Side-chain substitutions in a minibinder against a lipocalin-like protein

The target was a lipocalin-like domain-containing protein from Bacteroidota.

Target sequence: MKNLFIALLTITFFITACSKEKKTLKNIAGQWNVTSSTVHLSSGSTTDLLGQNNIIMDFQSCESGSTCNVYTNTTIASTSTTNIDTSTYIVSENSGATTGFIITINDTTQYGISTLTSSEMTLTNPVGESQSGGAVAAGAGTDMTIITLAKL

Starting binder sequence: MSLFKRIEAFKEFYKEIEKKSPNKDQGAKLLKIFIELLEESGKVGGDRGLLRKAVRKAAKEIAKNFPDIKEEEIAEILLKVLKKAKSQ

Computed backbone of the complex, before any changes:
Amino acid sequence: MKNLFIALLTITFFITACSKEKKTLKNIAGQWNVTSSTVHLSSGSTTDLLGQNNIIMDFQSCESGSTCNVYTNTTIASTSTTNIDTSTYIVSENSGATTGFIITINDTTQYGISTLTSSEMTLTNPVGESQSGGAVAAGAGTDMTIITLAKL
Amino acid sequence: MSLFKRIEAFKEFYKEIEKKSPNKDQGAKLLKIFIELLEESGKVGGDRGLLRKAVRKAAKEIAKNFPDIKEEEIAEILLKVLKKAKSQ
């Protein structure tokens, strides 16, 4: 009786933790339209790097801790041509990010996942930085990047 | 060029400019010129002569606001940053 109760509690705990990680990876996987990509310079200047391009990111299905591919499909408005580029991504836990997860691009650049639903994703660099009330909250001399995406 | 590569290329370029001319807030103007260069570099494809011409034009525009930096140094930074971004 006592050992069975402890075993059931242990199984329930593992199922709950695994569910959050799997849901996060499931929500990231798939095709996303980039709706904005802004750089906030420490000087106060803000600009959009998206331009007139249509950018779709296709995050391949991934397991936690695995390195996976993300394909960036850019349609250039002026020529109507499409370019595909490949980056790698890895998702890991990080308590500095609002969702508790970060994404590392090309093994070099970490983005905090600040929002993630089945339909919306926001990536911020550095991890833990955010724009609040129209003001940039950045460390000393740190630039901030905010990328917003909508699920296709 | 992927959005991630564009972001990292601009950040790297801006840091190199800041090293050579600190305390000068020209970020929005630099970004505008850099985005125009990225678009022009896509149009010229692999033609190295046309790419260098586009880079020199952008460097000349940037140098107008950074008298402390030689136009040739700006052009070298731009070429280095673009080459690195394309090779990743």

All structures and effects on binding described here were computed, and none was measured.

The first variant was K11L/I35V/E39N. In the starting binder, Lys11 on helix 1 hydrogen-bonded to target Asn125 and Thr145, while on helix 2 Ile35 grazed target Leu49 and Glu39 had no steady partner. Relative to the start, the predicted outcome was a gain in binding, and the variant became the baseline. Leu11 lay against target Asp143, Asn39 reached target Ile76, and Val35 still grazed Leu49. The new packing may have outweighed the lost hydrogen bonds, although no substitution could be credited alone.

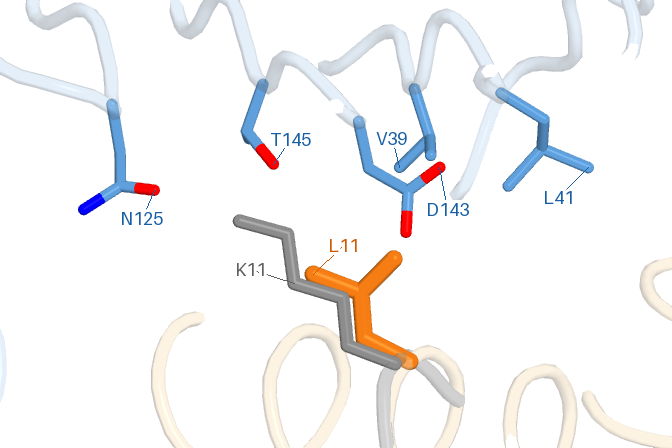
K11L is shown near target Asn125, Asp143 and Thr145, with the old side chain gray, the new one orange and the target's residues blue. The close-ups each come from a single predicted structure, whose polar contacts are dashed; the text goes by what most predictions agree on, which may be fewer bonds.

G42D/K43L changed neighbors on helix 2, where Gly42 had no steady contact and Lys43 only brushed target Thr79. The variant was predicted to outperform the baseline by a wide margin, and replaced it. Leu43 settled against target Ile76, Thr79 and Thr81, and Asp42 lightly touched target Ile76 and Asn83. Binder Lys5 also gained a salt bridge to target Asp85. Leucine plausibly suited this patch because isoleucine and threonine both offer methyl groups to pack against.

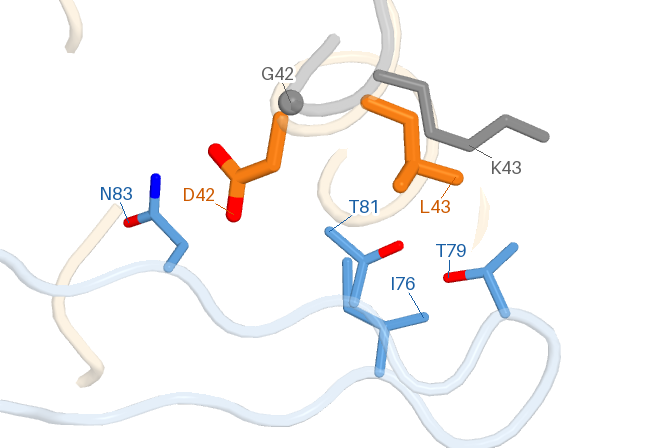
G42D and K43L are shown with target Ile76, Thr79, Thr81 and Asn83.

K24V/L31R replaced Lys24, a loop residue with no steady partner, and Leu31, which rested on target Thr47, Asp48 and Leu49. The modelled interaction was essentially unaffected, so the baseline stood. Val24 found no partner either. Arg31 kept Thr47 and Asp48 but left Leu49, which binder Phe10 now touched. Arginine's long aliphatic stem can probably do part of a leucine's work.

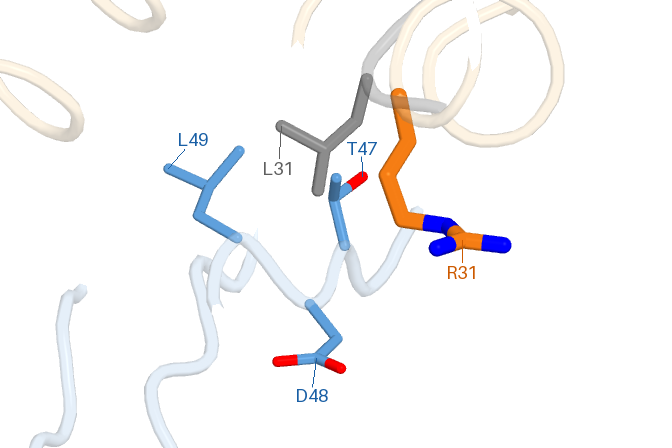
L31R is shown beside target Thr47, Asp48 and Leu49.

F4L/R6Y altered helix 1. Phe4 sat among target Met57, Ile105, Tyr111 and Ile147, whereas Arg6 only skimmed target Leu49, Asn53 and Thr74. On this prediction, the pair would make binding much weaker, and it was discarded. No reliable pose emerged, so new contacts could not be assigned. Leucine may have underfilled the hydrophobic pocket, but Tyr6 could also have contributed.

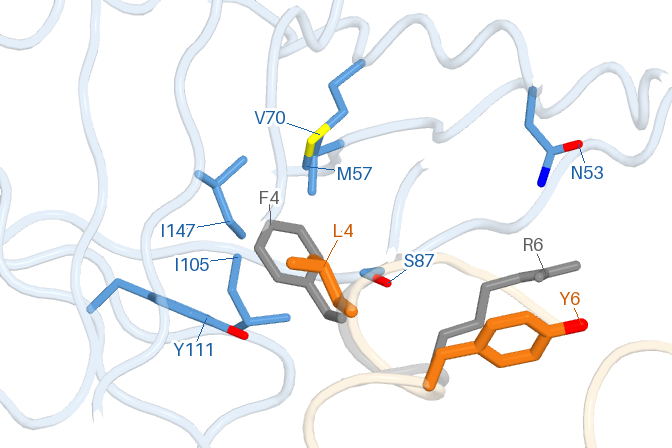
F4L and R6Y are shown with target residues including Asn53, Met57, Ile105 and Tyr111.

In L3I/K24A, the loop lysine had no steady contact to lose, while Leu3 on helix 1 touched target Val34, Ser37, Ile55, Met57 and Ile147. Against the baseline, the computed result was a loss, and the variant was dropped. Ala24 stayed free. Ile3 kept Ser37 and Ile55 and picked up target Leu49, but lost Val34, Met57 and Ile147. Isoleucine branches nearer the backbone than leucine, which probably fitted this pocket less well.

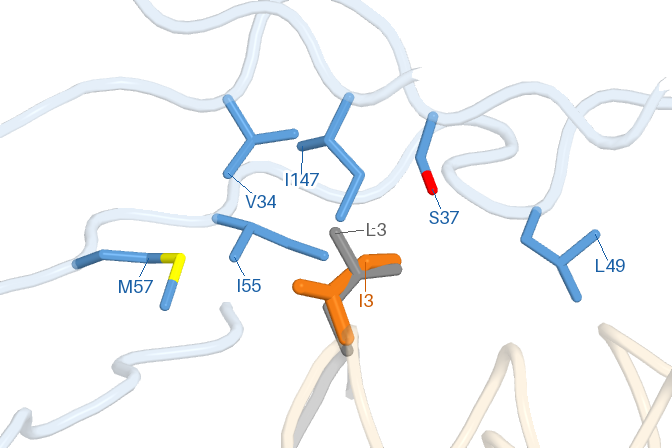
L3I is shown among target Val34, Ser37, Leu49, Ile55, Met57 and Ile147.

K15R/K24V/G27V replaced two lysines without steady contacts and a helix 2 glycine that lay just within reach of target Leu41, Ser45 and Thr47. The variant was expected only to match the baseline, which was retained. Arg15 formed a salt bridge with target Asp143 and a hydrogen bond to target Ser42, Val27 pressed against the residues glycine had skimmed, and Val24 remained free. Binder Ile7 lost target Leu49 as Phe10 gained it. The contacts did not explain why these additions brought no benefit.

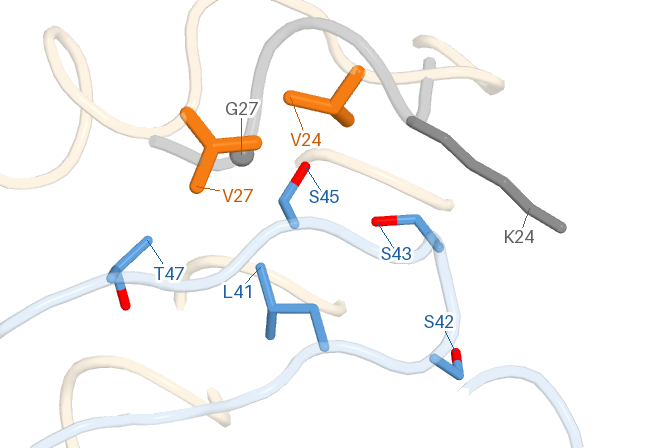
K24V and G27V are shown near target Leu41, Ser42, Ser43, Ser45 and Thr47.

R6T/L31R/L43F changed Arg6, with its glancing contacts, Leu31, which lay over target Thr47 to Leu49, and Leu43, which covered target Ile76, Thr79 and Thr81. The predicted interaction suffered badly, and the baseline was kept. Arg31 preserved leucine's contacts and hydrogen-bonded to Thr47 and the Asp48 backbone, but neither Thr6 nor Phe43 held the target, and binder Asn39 lost a hydrogen bond to target Asn53. Since Arg31 had been tolerated before, suspicion fell on the other two, particularly a ring that may have been too bulky for the Ile76 patch.

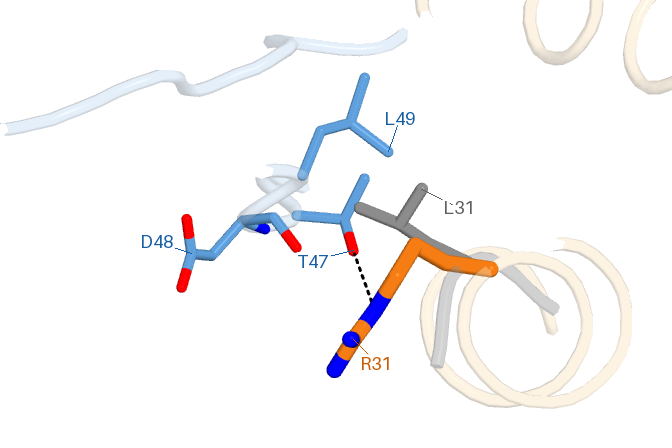
L31R is shown with target Thr47, Asp48 and Leu49.

F4D/D42E replaced Phe4, in the pocket around target Met57, and lengthened Asp42, which grazed target Ile76 and Asn83. The calculation indicated that this would weaken binding greatly, and the variant was set aside. Its pose could not be trusted. Burying a carboxylate among hydrophobic side chains is costly, making Asp4 a likely cause, though Glu42 may have shared the blame.

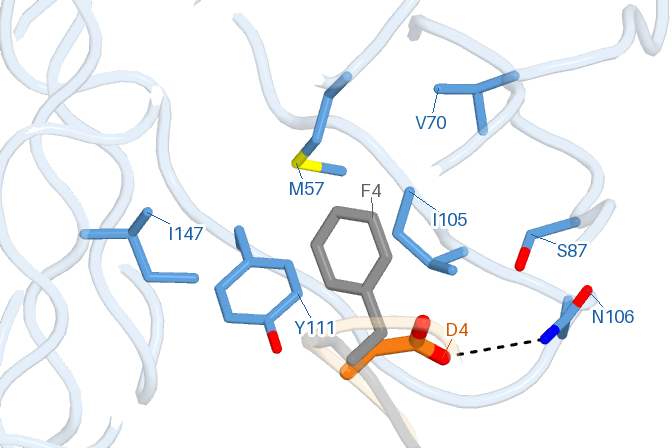
F4D is shown with target residues including Met57, Ile105, Tyr111 and Ile147.

G27V/L31R/R48E combined changes at Gly27, which skimmed target Leu41, Ser45 and Thr47, at Leu31, over target Thr47 to Leu49, and at Arg48 on helix 3, which had no steady contact. With the baseline as the point of comparison, the predicted outcome was a gain, and all three were carried forward. Val27 met Ser45, Arg31 lay along Thr47 and Asp48 and hydrogen-bonded to the latter's backbone, and binder Phe10 gained Thr47 and Leu49. Glu48 did not engage the target. Both helix 2 substitutions had appeared in neutral variants, so the benefit may have come from their pairing or from an indirect effect of Glu48.

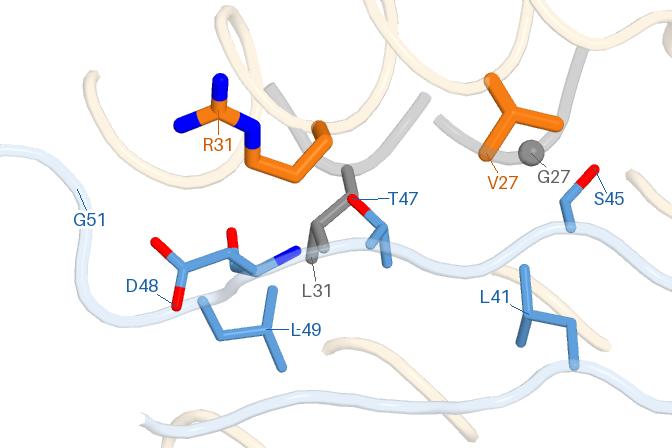
G27V and L31R are shown with target Leu41, Ser45, Thr47, Asp48 and Leu49.

L11I/D42E made two conservative changes, at Leu11 against target Asp143 and at Asp42, now resting on target Asn83. The baseline was predicted to remain by far the better binder, and was kept. Ile11 touched target Val39 instead of Asp143, and Glu42 only brushed Asn83. Binder Met1 lost its backbone hydrogen bond to Asn83, and Ser2 left target Thr72. Small changes in branching or length apparently disturbed the fit as far as the N-terminus, although their effects could not be separated.

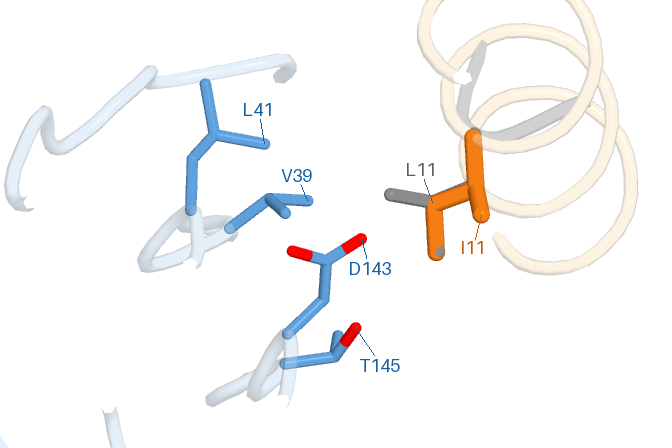
L11I is shown near target Val39, Leu41, Asp143 and Thr145.

F4Y/L43F added a hydroxyl to Phe4 in the target's Met57 pocket and enlarged Leu43, which lay on target Ile76 and Thr81. The modelled interaction suffered severely, and neither substitution was adopted. No dependable arrangement of the complex was found. The hydroxyl may have lacked room or a partner, but Phe43 had already appeared in a much poorer variant, so tyrosine could not be judged alone.

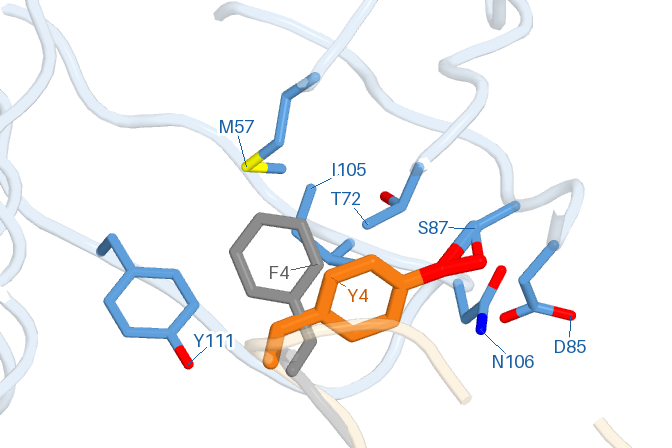
F4Y is shown with target residues including Met57, Ser87, Ile105 and Tyr111.

F4I/Y14T removed two rings from helix 1: Phe4 in its pocket, and Tyr14, which leaned on target Leu41 and hydrogen-bonded to target Ser43. By this prediction, the changes would make binding far weaker, so the baseline stood. The pose was again uncertain. Shorter, β-branched residues probably could not span the same space, and they also favor helices less.

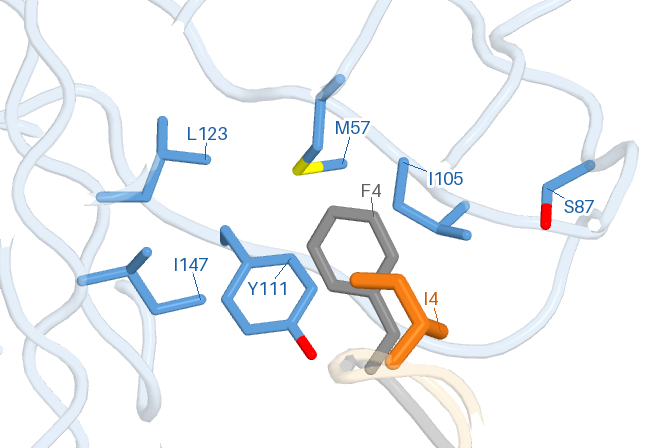
F4I is shown with target residues including Met57, Ile105, Tyr111 and Ile147.

L3F/V27A enlarged Leu3, in the pocket lined by target Val34, Ile55 and Met57, and trimmed Val27, which touched target Ser45. The computed result was a large loss against the baseline, and the variant was rejected. Phe3 kept all of leucine's partners, while Ala27 only grazed target Leu41, Ser45 and Thr47. Binder Ser2 lost target Thr72 and Asp85, and the backbone hydrogen bond of Met1 moved from target Asn83 to Asp85. The ring may have displaced the start of the helix, with looser packing at Ala27 perhaps adding to the cost.

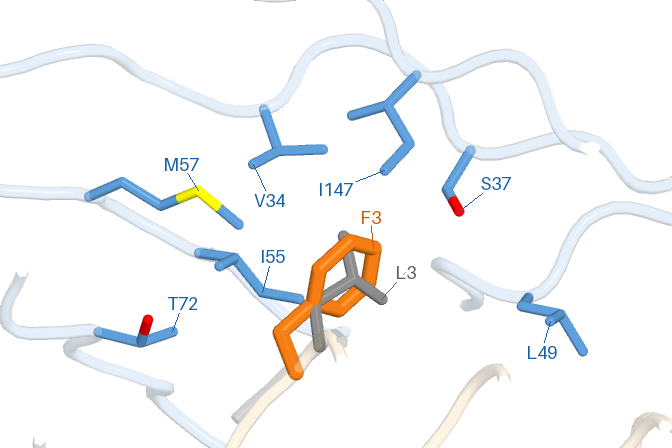
L3F is shown among target Val34, Ser37, Ile55, Met57 and Ile147.

F4H/K24L/L43F changed Phe4 in the target's Met57 pocket, Lys24, which now brushed target Ser45, and Leu43 on target Ile76 and Thr81. The baseline was expected to be much the better binder and stayed in place. The variant had no credible pose. Histidine's smaller, more polar ring probably suited the pocket poorly, though Phe43 again confounded the comparison.

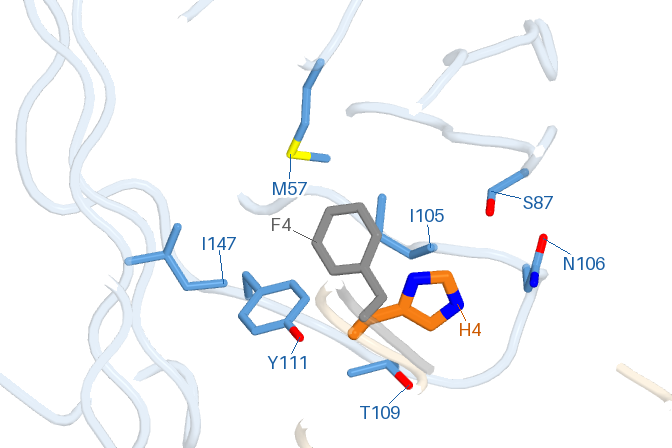
F4H is shown with target residues including Met57, Ile105, Tyr111 and Ile147.

K15R/K24V replaced Lys15, which had no steady partner, and Lys24, with its light touch on target Ser45. The predicted interaction benefited, and this variant became the baseline. Arg15 formed a salt bridge with target Asp143, and although Val24 made no steady contact, binder Val27 extended its packing to target Leu41 and Thr47. Arginine's longer reach and broad charged group may have suited the aspartate. The same pair had brought no gain alongside G27V earlier, suggesting that its value depended on Arg31, Glu48 or both.

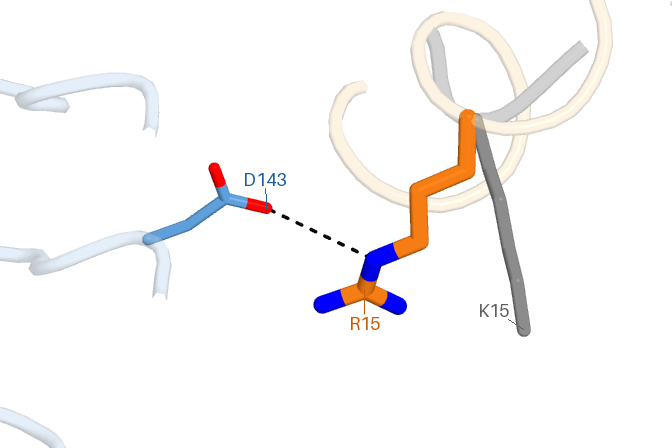
K15R is shown with target Asp143.

E8S/A28N replaced Glu8 on helix 1, hydrogen-bonded to target Thr109, and Ala28 on helix 2, which grazed target Thr47. According to the prediction, binding would be about the same, so the baseline was retained. Ser8 lost the bond to Thr109, while Asn28 made one to Thr47. The changes may have cancelled, or neither bond may have been worth much in competition with water.

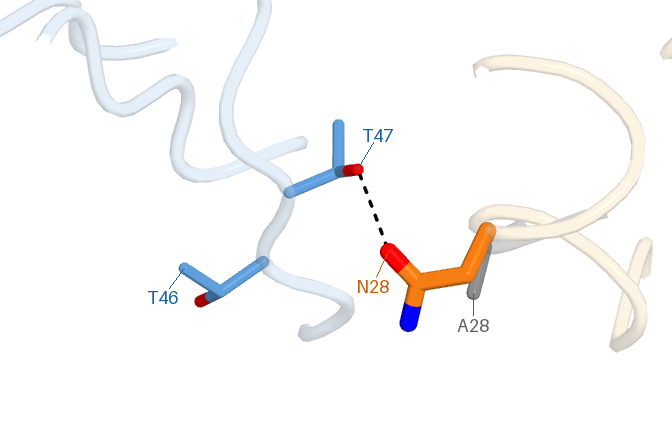
A28N is shown near target Thr46 and Thr47.

E36D/S41V changed two helix 2 residues that had no steady contact with the target. Compared with the baseline, the predicted outcome was a loss, and the variant was not kept. Neither new residue engaged the target, and binder Val27 lost target Thr47, while Phe4 gained target Leu123 and Phe10 gained target Leu41. These shifts did not clearly explain the result, but aspartate and valine are both mediocre helix formers and may have unsettled helix 2.

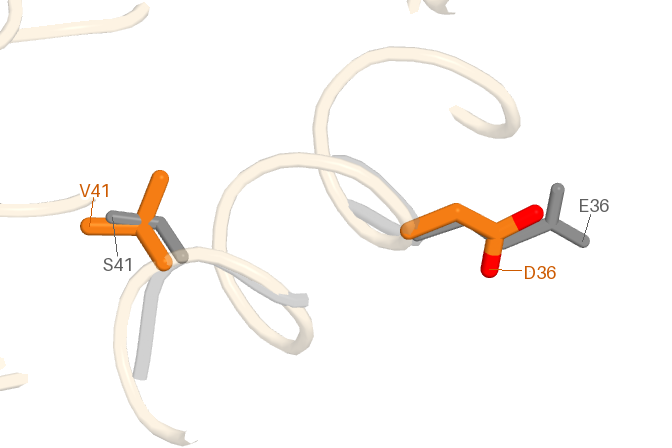
E36D and S41V are shown, with no target residue close enough to be drawn.

The best design overall was therefore the K15R/K24V variant, carrying K11L/K15R/K24V/G27V/L31R/I35V/E39N/G42D/K43L/R48E relative to the start. It was predicted to bind far better than the starting design, and its interface was modelled with confidence.

Final binder sequence: MSLFKRIEAFLEFYREIEKKSPNVDQVAKLRKIFVELLNESDLVGGDEGLLRKAVRKAAKEIAKNFPDIKEEEIAEILLKVLKKAKSQ

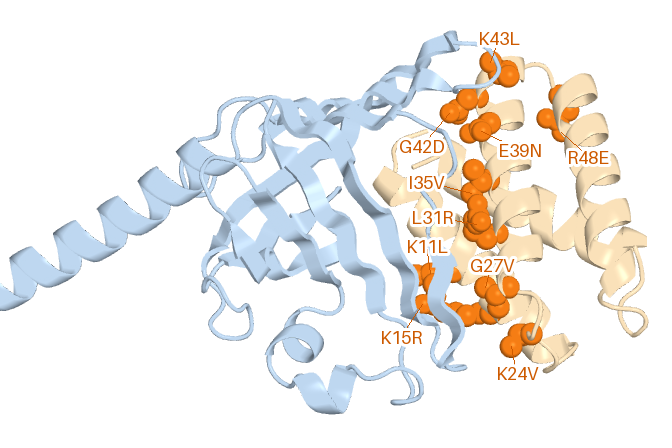
The whole final complex is shown with the target pale blue, the binder pale orange and the side chains that differ from the start as orange spheres.

The predictions favored a binder anchored by closely fitting hydrophobic residues on helix 1: Leu3 against target Val34, Ile55 and Met57, Phe4 among target Met57, Ile105, Tyr111 and Ile147, and Ile7 beside them on target Leu49, Thr145 and Ile147. Further along, they favored Leu11 and Arg15 at target Asp143, with Tyr14 retained at target Leu41 and Ser43. On helix 2, the preferred set was a compact Val27 and a long, hydrogen-bonding Arg31 along target Ser45 to Asp48, short polar residues at positions 39 and 42 near target Asn53 and Asn83, and an aliphatic Leu43 on target Ile76 and Thr81.

They disfavored variants that replaced Phe4, reshaped Leu3, put isoleucine at position 11, lengthened Asp42, put a ring at position 43 or introduced weak helix formers at positions 36 and 41. Because substitutions always came in groups, these preferences remained inferences, but they pointed to side-chain shape as mattering more than extra hydrogen bonds against this target.